Q: What is the target, and where does the binder sit?

A: It is EACC1, an effector-associated constant component from Streptomyces. A 68-residue minibinder pairs its second strand with a target strand and lays its first helix against a target helix. All structures and binding changes here are computed predictions, not observations.

Q: Here is the target sequence: MRVQVRVAAADGGETLTDLYHWFRENRDLRRDAEVRIRTPRQTGGHMGAVEIIDLVLGHGTGVGALALAYATWRRTRPTGPEVTFTRDGVSVTARNADTETLRHIEELLRPQNDDDAGSTGNT

And here is the starting binder: SNLVRIILVVPKKGSGGGELLIVQVIVPREKFTPEMRARVLDFFFKILVDNGVSPDDARRIAEETLNQ

A model of the two together, with the target as the first chain:
């Protein structure tokens, strides 16, 4: 599962870089996830370069691991910036999301498990 | 390609009524299947209930939000 994380903060990318290091140090993510930071060359863009964090989450990544990692990092920050999580073209942007909302975002973005080979609960 | 964009705005529980939770979901049209719609519905429902909306109202609001 590939997830892109973007944070709206007017600090020249300092907040996103701090989050990137946090994700790389997180044991649940580091074990089964590849974490990269992307900087668009000099384009992307419009008003200025927007960095993103690119995460490739392995199938061994625990449920809610991304949400918990982000929520834990966020607790050390003032009122939160707008965050965007993107997977497979589906994007969720949230302002003022708490931990439970972040867990719901991760659940929404998680691919439906292989137990969905038909209708779940169908006999 | 066409995108489906849906926005939910919810007064946050515990904020004293002054703070809004704003959630935007963007889904490519080709991925907005009945199954995906149901997942987004459940997602909005959970957020609404988490913020103190009754389950009956949360279901109604989530449905209305998806029909915009």
């Amino acid at each position: 599962m590939r997830v892109q994380v973007r944070v709206a903060a007017a600090d020249g990318g300092e907040t996103l870089t701090d989050l990137y290091h946090w994700f790389r140090e997180n044991r649940d993510l580091r074990r089964d996830a590849e974490v990269r930071i992307r900087t668009p060359r000099q384009t992307g863009g419009h008003m200025g370069a927007v960095e993103i964090i690119d995460l490739v989450l392995g199938h061994g990544t625990g449920v809610g691991a991304l949400a918990l990692a982000y929520a834990t990092w966020r607790r050390t920050r003032p009122t939160g910036p707008e965050v965007t999580f993107t997977r497979d073209g589906v994007s969720v942007t949230a302002r003022n999301a708490d931990t439970e909302t972040l867990r719901h975002i991760e659940e929404l973005l998680r691919p439906q498990n292989d137990d969905d080979a038909g209708s779940t609960g169908n006999t | 390609s066409n995108l489906v964009r849906i926005i939910l705005v919810v007064p946050k529980k515990g904020s004293g009524g002054g703070e809004l939770l704003i959630v935007q979901v963007i889904v490519p049209r080709e991925k907005f299947t009945p199954e995906m719609r149901a997942r987004v519905l459940d997602f909005f429902f959970k957020i609404l209930v988490d913020n103190g909306v009754s389950p009956d109202d949360a279901r109604r609001i989530a449905e209305e939000t998806l029909n915009q």

How are mutants compared?

A: Each is made from, and judged against, the best design so far, called the template. Mutated residues are always the binder's, and their contact partners are the target's.

Q: Take N2D, K12A and I26S. N2 has no lasting contact, loop residue K12 hydrogen-bonds to the backbone of target N96, and I26 pairs backbones with S91. Can this mutant out-bind the template?

A: No, it is predicted to tie. A12 and binder E19 both let go of N96, suggesting those contacts are dispensable. S26 keeps the pairing, which uses main-chain atoms.

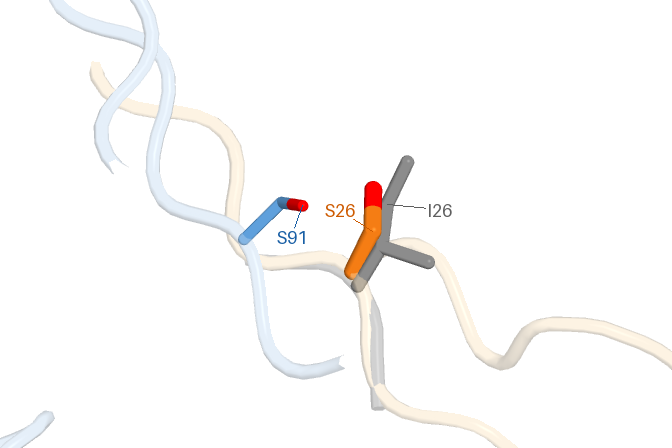
I26S beside target S91, with the old side chain gray, the new one orange and the target blue. Only one of the repeated predictions is pictured each time, with dashes for its possible hydrogen bonds; a bond that most other predictions lack is treated as absent in the text.

Q: In the second strand, Q24 pairs with target T93, and V25 rests against V92 and L108. Could Q24H with V25L boost affinity?

A: No, predicted binding stays level. H24 keeps the backbone bond, while L25 only grazes V90, S91, V92 and L108. The larger hydrophobic side chain apparently finds no better fit.

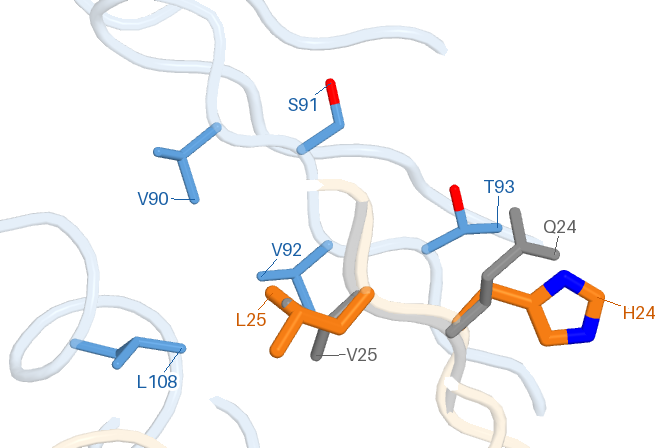
V25L and Q24H with target V90 through T93 and L108.

Q: Next come I6P, at a loop position without steady contact, and I26T, at the strand position paired with target S91. Does this mutant bind more tightly?

A: Yes, more tightly in the model, and it becomes the template. P6 gains no partner and T26 keeps the same bond, so contacts don't explain it. Proline may stiffen the loop, and threonine suits exposed strands, but neither is isolated.

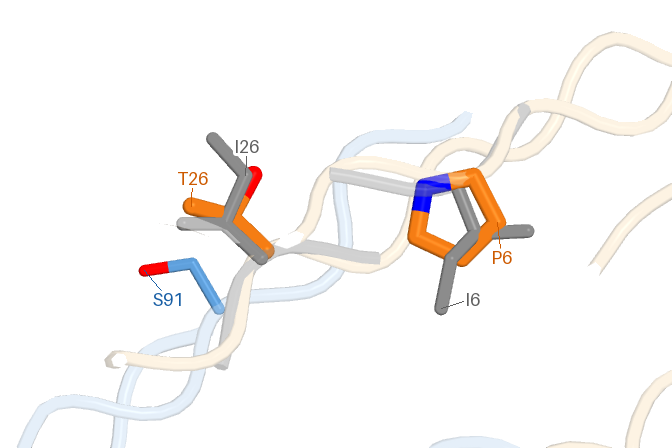
I26T and I6P, with target S91.

Q: P34R, E35R and N51Q replace first-helix residues that have no regular partner. Is this version a better binder?

A: Yes, it is predicted to be better, and all three carry forward. R35 lies against Q112, and Q51 hydrogen-bonds to D98. Longer reach or added positive charge near acidic target residues might help, though no single mutation can take the credit.

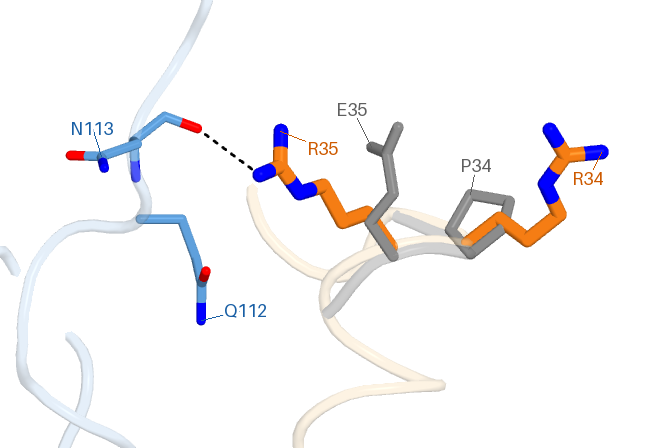
E35R and P34R with target Q112 and N113.

Q: Loop residue V27 touches target V90, and R35 touches Q112. Can the V27L, R35N mutant out-bind the template?

A: No, the prediction is a tie. L27 still covers V90, N35 meets D115 instead, and binder P28 loses G89. The contact between R35 and Q112 seems replaceable.

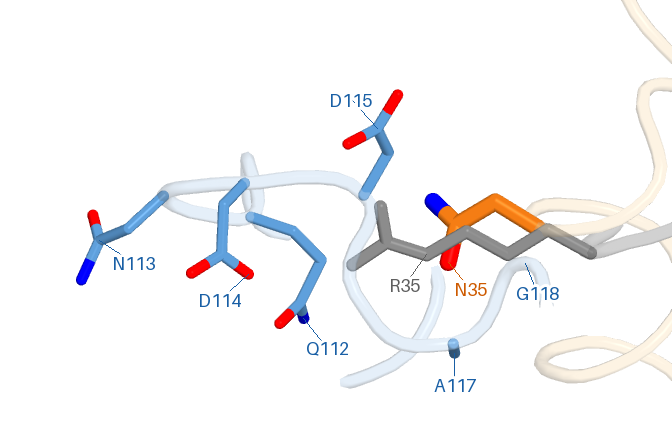
R35N near target Q112 through D115.

Q: R35E reverses the charge beside target Q112, and E64R changes a second-helix residue with no steady contact. Could they boost affinity?

A: No, binding is expected to stay level. Neither new residue holds on to the target, which again suggests that position 35 need not be arginine.

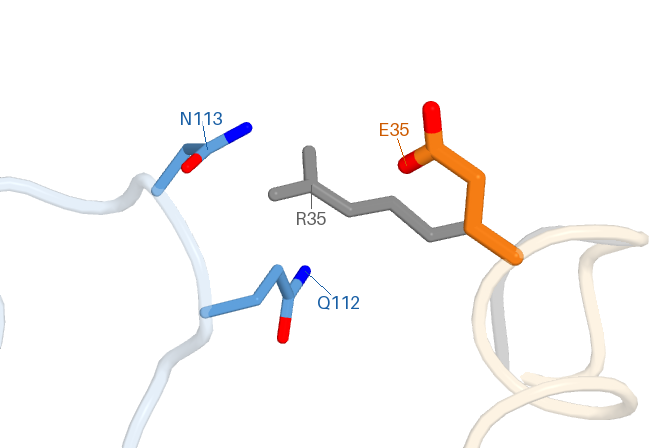
R35E with target Q112 and N113.

Q: What about I7L in the first strand and F32Y in a loop? Neither old residue consistently touches the target. Is binding tighter?

A: Yes, it is modelled as tighter, and this becomes the template. Neither L7 nor Y32 makes a lasting target contact, so the gain is unexplained. An effect on the binder's own fold is possible.

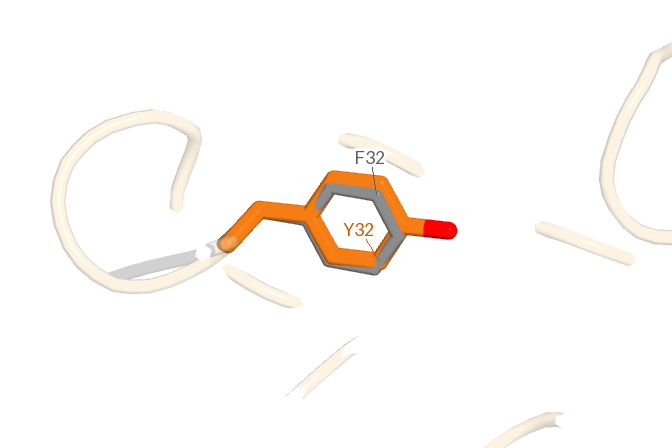
F32Y, with no target residue close enough to draw.

Q: Now Q24D, K31M and F43L. Q24 pairs with target T93, loop residue K31 forms a salt bridge with D88, and helix residue F43 nestles among V92, H104, I105 and L108. Can this mutant out-bind the template?

A: No, it is predicted to fall far short. D24 keeps the pairing, M31 trades the salt bridge for contact with V90, and L43 reaches only H104 and I105. Binder V25 shifts from L108 to V92. Aspartate's poor fit to strands, the lost charge pair or the changes in combination could be responsible.

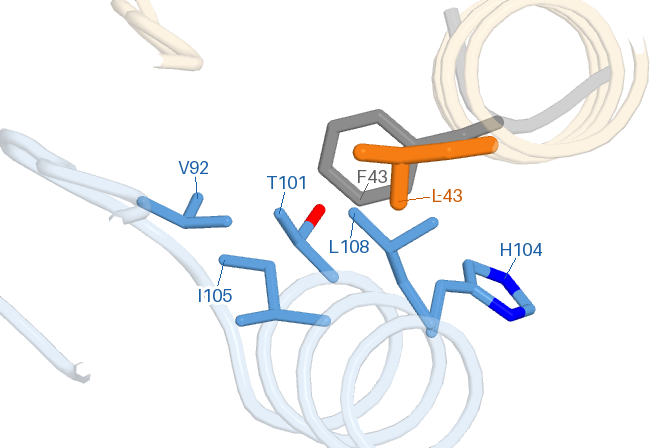
F43L among target V92, T101, H104, I105 and L108.

Q: Helix residue D50 hydrogen-bonds to target H104 but sits near the similarly charged E100. Could D50S, with Q24H opposite T93, boost affinity?

A: No, computed binding stays level. H24 remains paired, and S50 merely brushes E100. Relief from repulsion may offset the lost hydrogen bond.

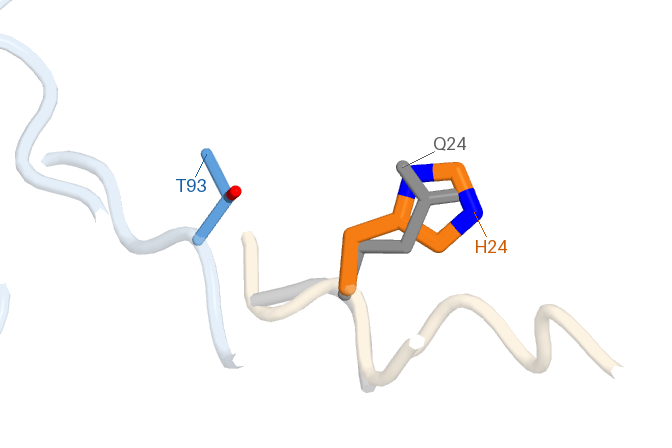
Q24H opposite target T93.

Q: Consider R35K, F43L and Q51N. R35 meets target Q112, F43 fills the patch around I105 and L108, and Q51 bonds to D98. Does this mutant bind more tightly?

A: No, about as tightly, by prediction. K35 skims D114 and D116, L43 retains H104 and I105, N51 loses D98, and binder V25 gains V92. Leucine seems adequate at 43, which points to Q24D or K31M for the earlier drop.

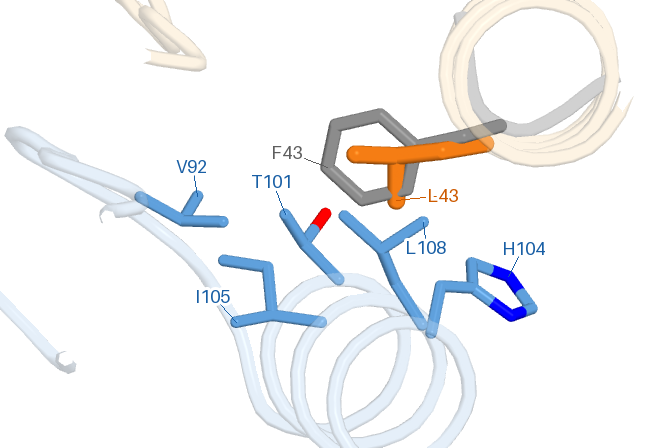
F43L facing target V92, T101, H104, I105 and L108.

Q: With just R35K and F43L, changing those same contacts with Q112 and the hydrophobic patch, is the binder better?

A: No, it is modelled as on par with the template. K35 grazes D114, and L43 touches H104, I105 and L108, while binder V25 moves from L108 to V92. The tie holds with or without Q51N, so the D98 bond appears to add little.

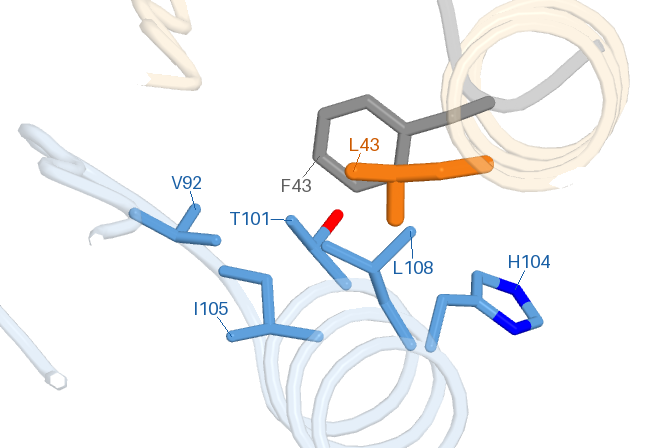
F43L with target H104, I105, L108 and their neighbours.

Q: Next are L20A, R39F and V40I. L20's backbone bonds to target N96, and V40 brushes L108. Helix residue R39 hydrogen-bonds to Q112 and the backbones of E107, L108 and R110, also leaning on L108 and Q112. Can this mutant out-bind the template?

A: No, it ties in the prediction. A20 and I40 behave like their predecessors, while F39 gives up the whole network and lies against N113. Arginine suits the exposed carbonyls at a helix end, so the contacts don't readily explain why its loss is tolerated.

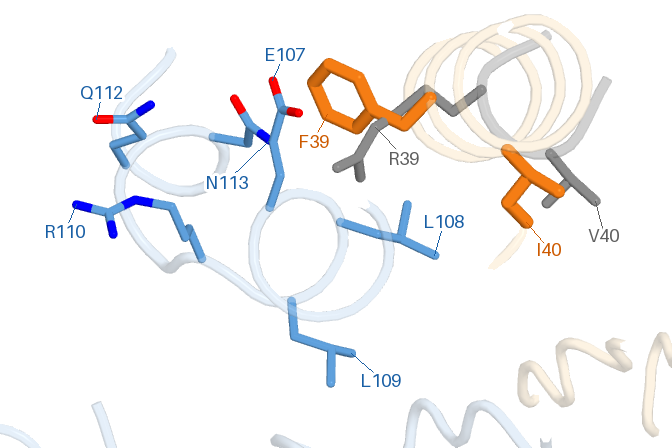
R39F and V40I near target E107 through R110, Q112 and N113.

Q: Strand residue L21 sits against target A97 and T101, and R39 holds the end of the target helix. Could L21Y with R39Y boost affinity?

A: No, they are predicted to reduce it. Y21 keeps both partners and adds a hydrogen bond to T101, while Y39 touches only Q112. Binder L20 and I22 lose their backbone bonds to N96 and R95, and K12 no longer rests on N96. Since an aromatic residue is tolerated at 39 in the previous mutant, bulky Y21 may be prying the strands apart.

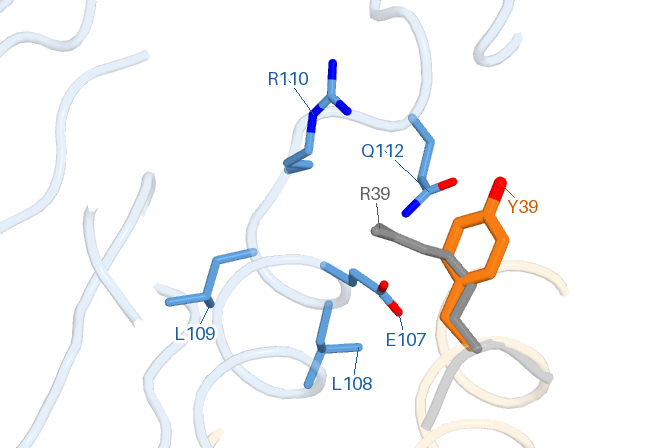
R39Y beside target E107 through R110 and Q112.

Q: L21S shrinks the residue against target A97 and T101, and Q24Y enlarges the one paired with T93. Does this mutant bind more tightly?

A: No, less tightly in the model. Y24 stays paired and also lies against T93, but S21 loses its partners, and binder K12 and L20 release N96. Both replacements at 21 accompany fraying here, suggesting that leucine's size suits the space, though neither is tested alone.

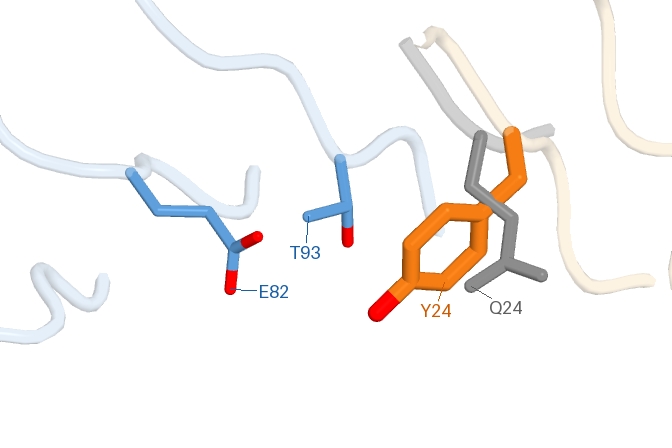
Q24Y with target E82 and T93.

Q: Q24D and R39D put aspartate at the positions bonded to target T93 and the helix end. Is this a better binder?

A: No, it is predicted to be far poorer. D24 stays paired, D39 hardly reaches L108, and binder V25 gains V92. Negative charge probably suits neither the helix-end carbonyls nor target E107. Q24D also appears in both large drops, so it may share the blame.

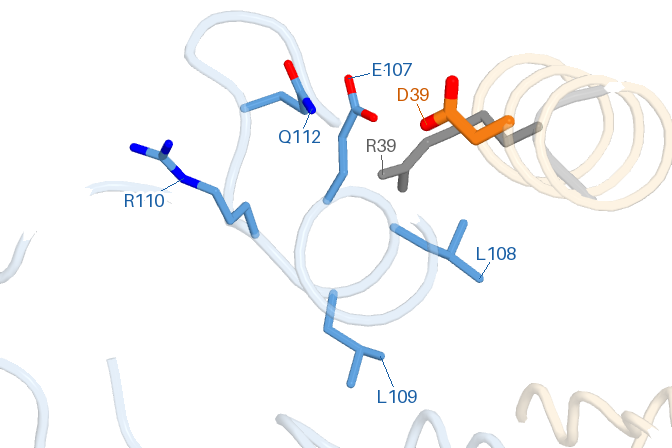
R39D near target E107 through R110 and Q112.

Q: In the loops, K12 bonds to target N96, and P28 rests on G89 and V90. Can the K12A, P28D mutant out-bind the template?

A: No, a tie is expected. A12 loses N96 and D28 only skims G89, which binder K31 now touches. These peripheral contacts seem to contribute little.

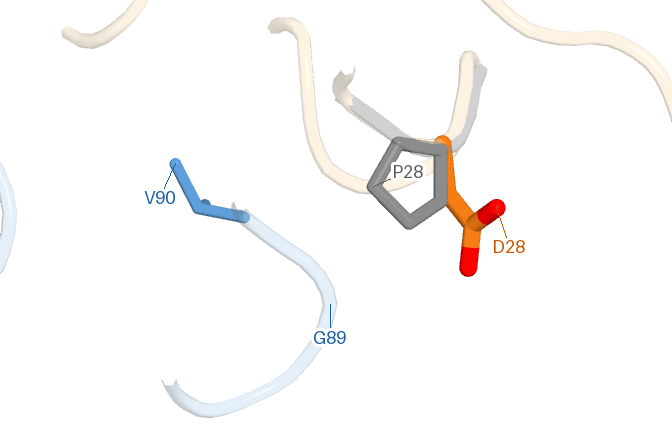
P28D beside target G89 and V90.

Q: Loop residue E19 touches target N96, and helix residue I47 touches T101. Could E19D with I47M boost affinity?

A: No, modelled binding stays level. The shorter D19 loses N96, while M47 keeps T101, apparently serving as well as isoleucine.

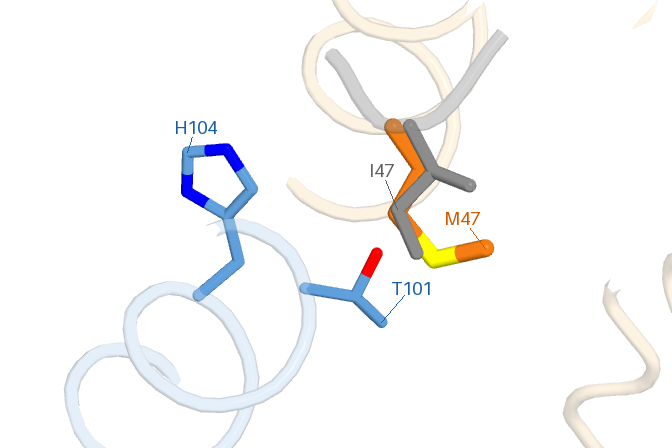
I47M with target T101 and H104.

Q: I47T changes the residue against target T101, and D50L replaces the acid bonded to H104 near E100. Does this mutant bind more tightly?

A: No, it is predicted to bind about as tightly. T47 scarcely reaches T101, L50 settles against E100 and H104, and binder V25 gains V92. Reduced repulsion and new packing may balance the lost contacts.

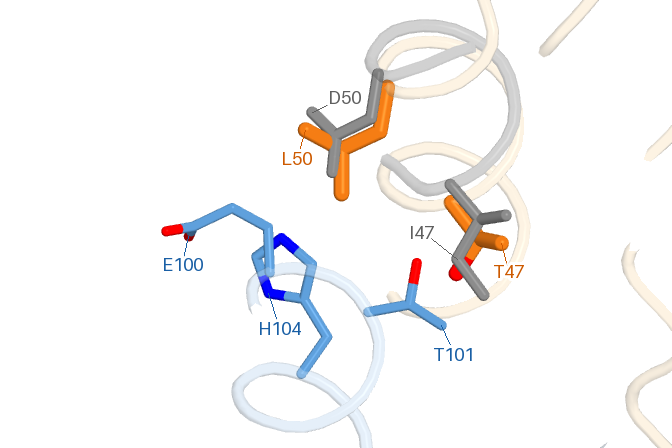
D50L and I47T with target E100, T101 and H104.

Q: Which design is best overall?

A: The template carrying I6P, I7L, I26T, F32Y, P34R, E35R and N51Q. It is predicted to bind far better than the start, with a confidently modelled interface. Its sequence is: SNLVRPLLVVPKKGSGGGELLIVQVTVPREKYTRRMRARVLDFFFKILVDQGVSPDDARRIAEETLNQ

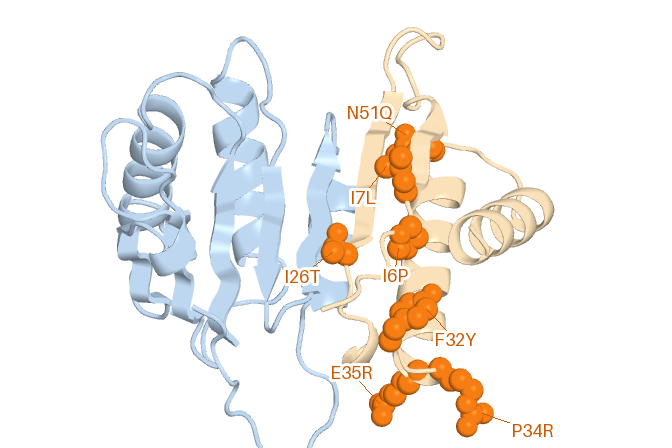
The final complex, with the target pale blue, the binder pale orange and side chains that differ from the start as orange spheres.

Q: What does this target want from a binder?

A: The predictions favor an intact strand pairing, with binder positions 20, 22, 24 and 26 bonded through their backbones to target N96, R95, T93 and S91. Side chains there have some freedom: 24 accepts glutamine or histidine, and threonine at 26 belongs to an improved mutant. Position 21 seems to need a medium hydrophobic residue such as leucine against A97 and T101.

Alongside the strand, they favor hydrophobic residues at binder 25 and 43 over target V92, I105 and L108, with phenylalanine or leucine serving at 43. The best design also keeps salt bridges from binder K31 and K46 to D88 and E107, and R39 at the target's helix end, although phenylalanine is tolerated there. Positions 12, 35, 47 and 50 look permissive, and some gains involve residues with no steady target contact.

The predictions argue against aspartate at 24 or 39, tyrosine or serine at 21, and possibly removing K31, bearing in mind that each appears only alongside other mutations.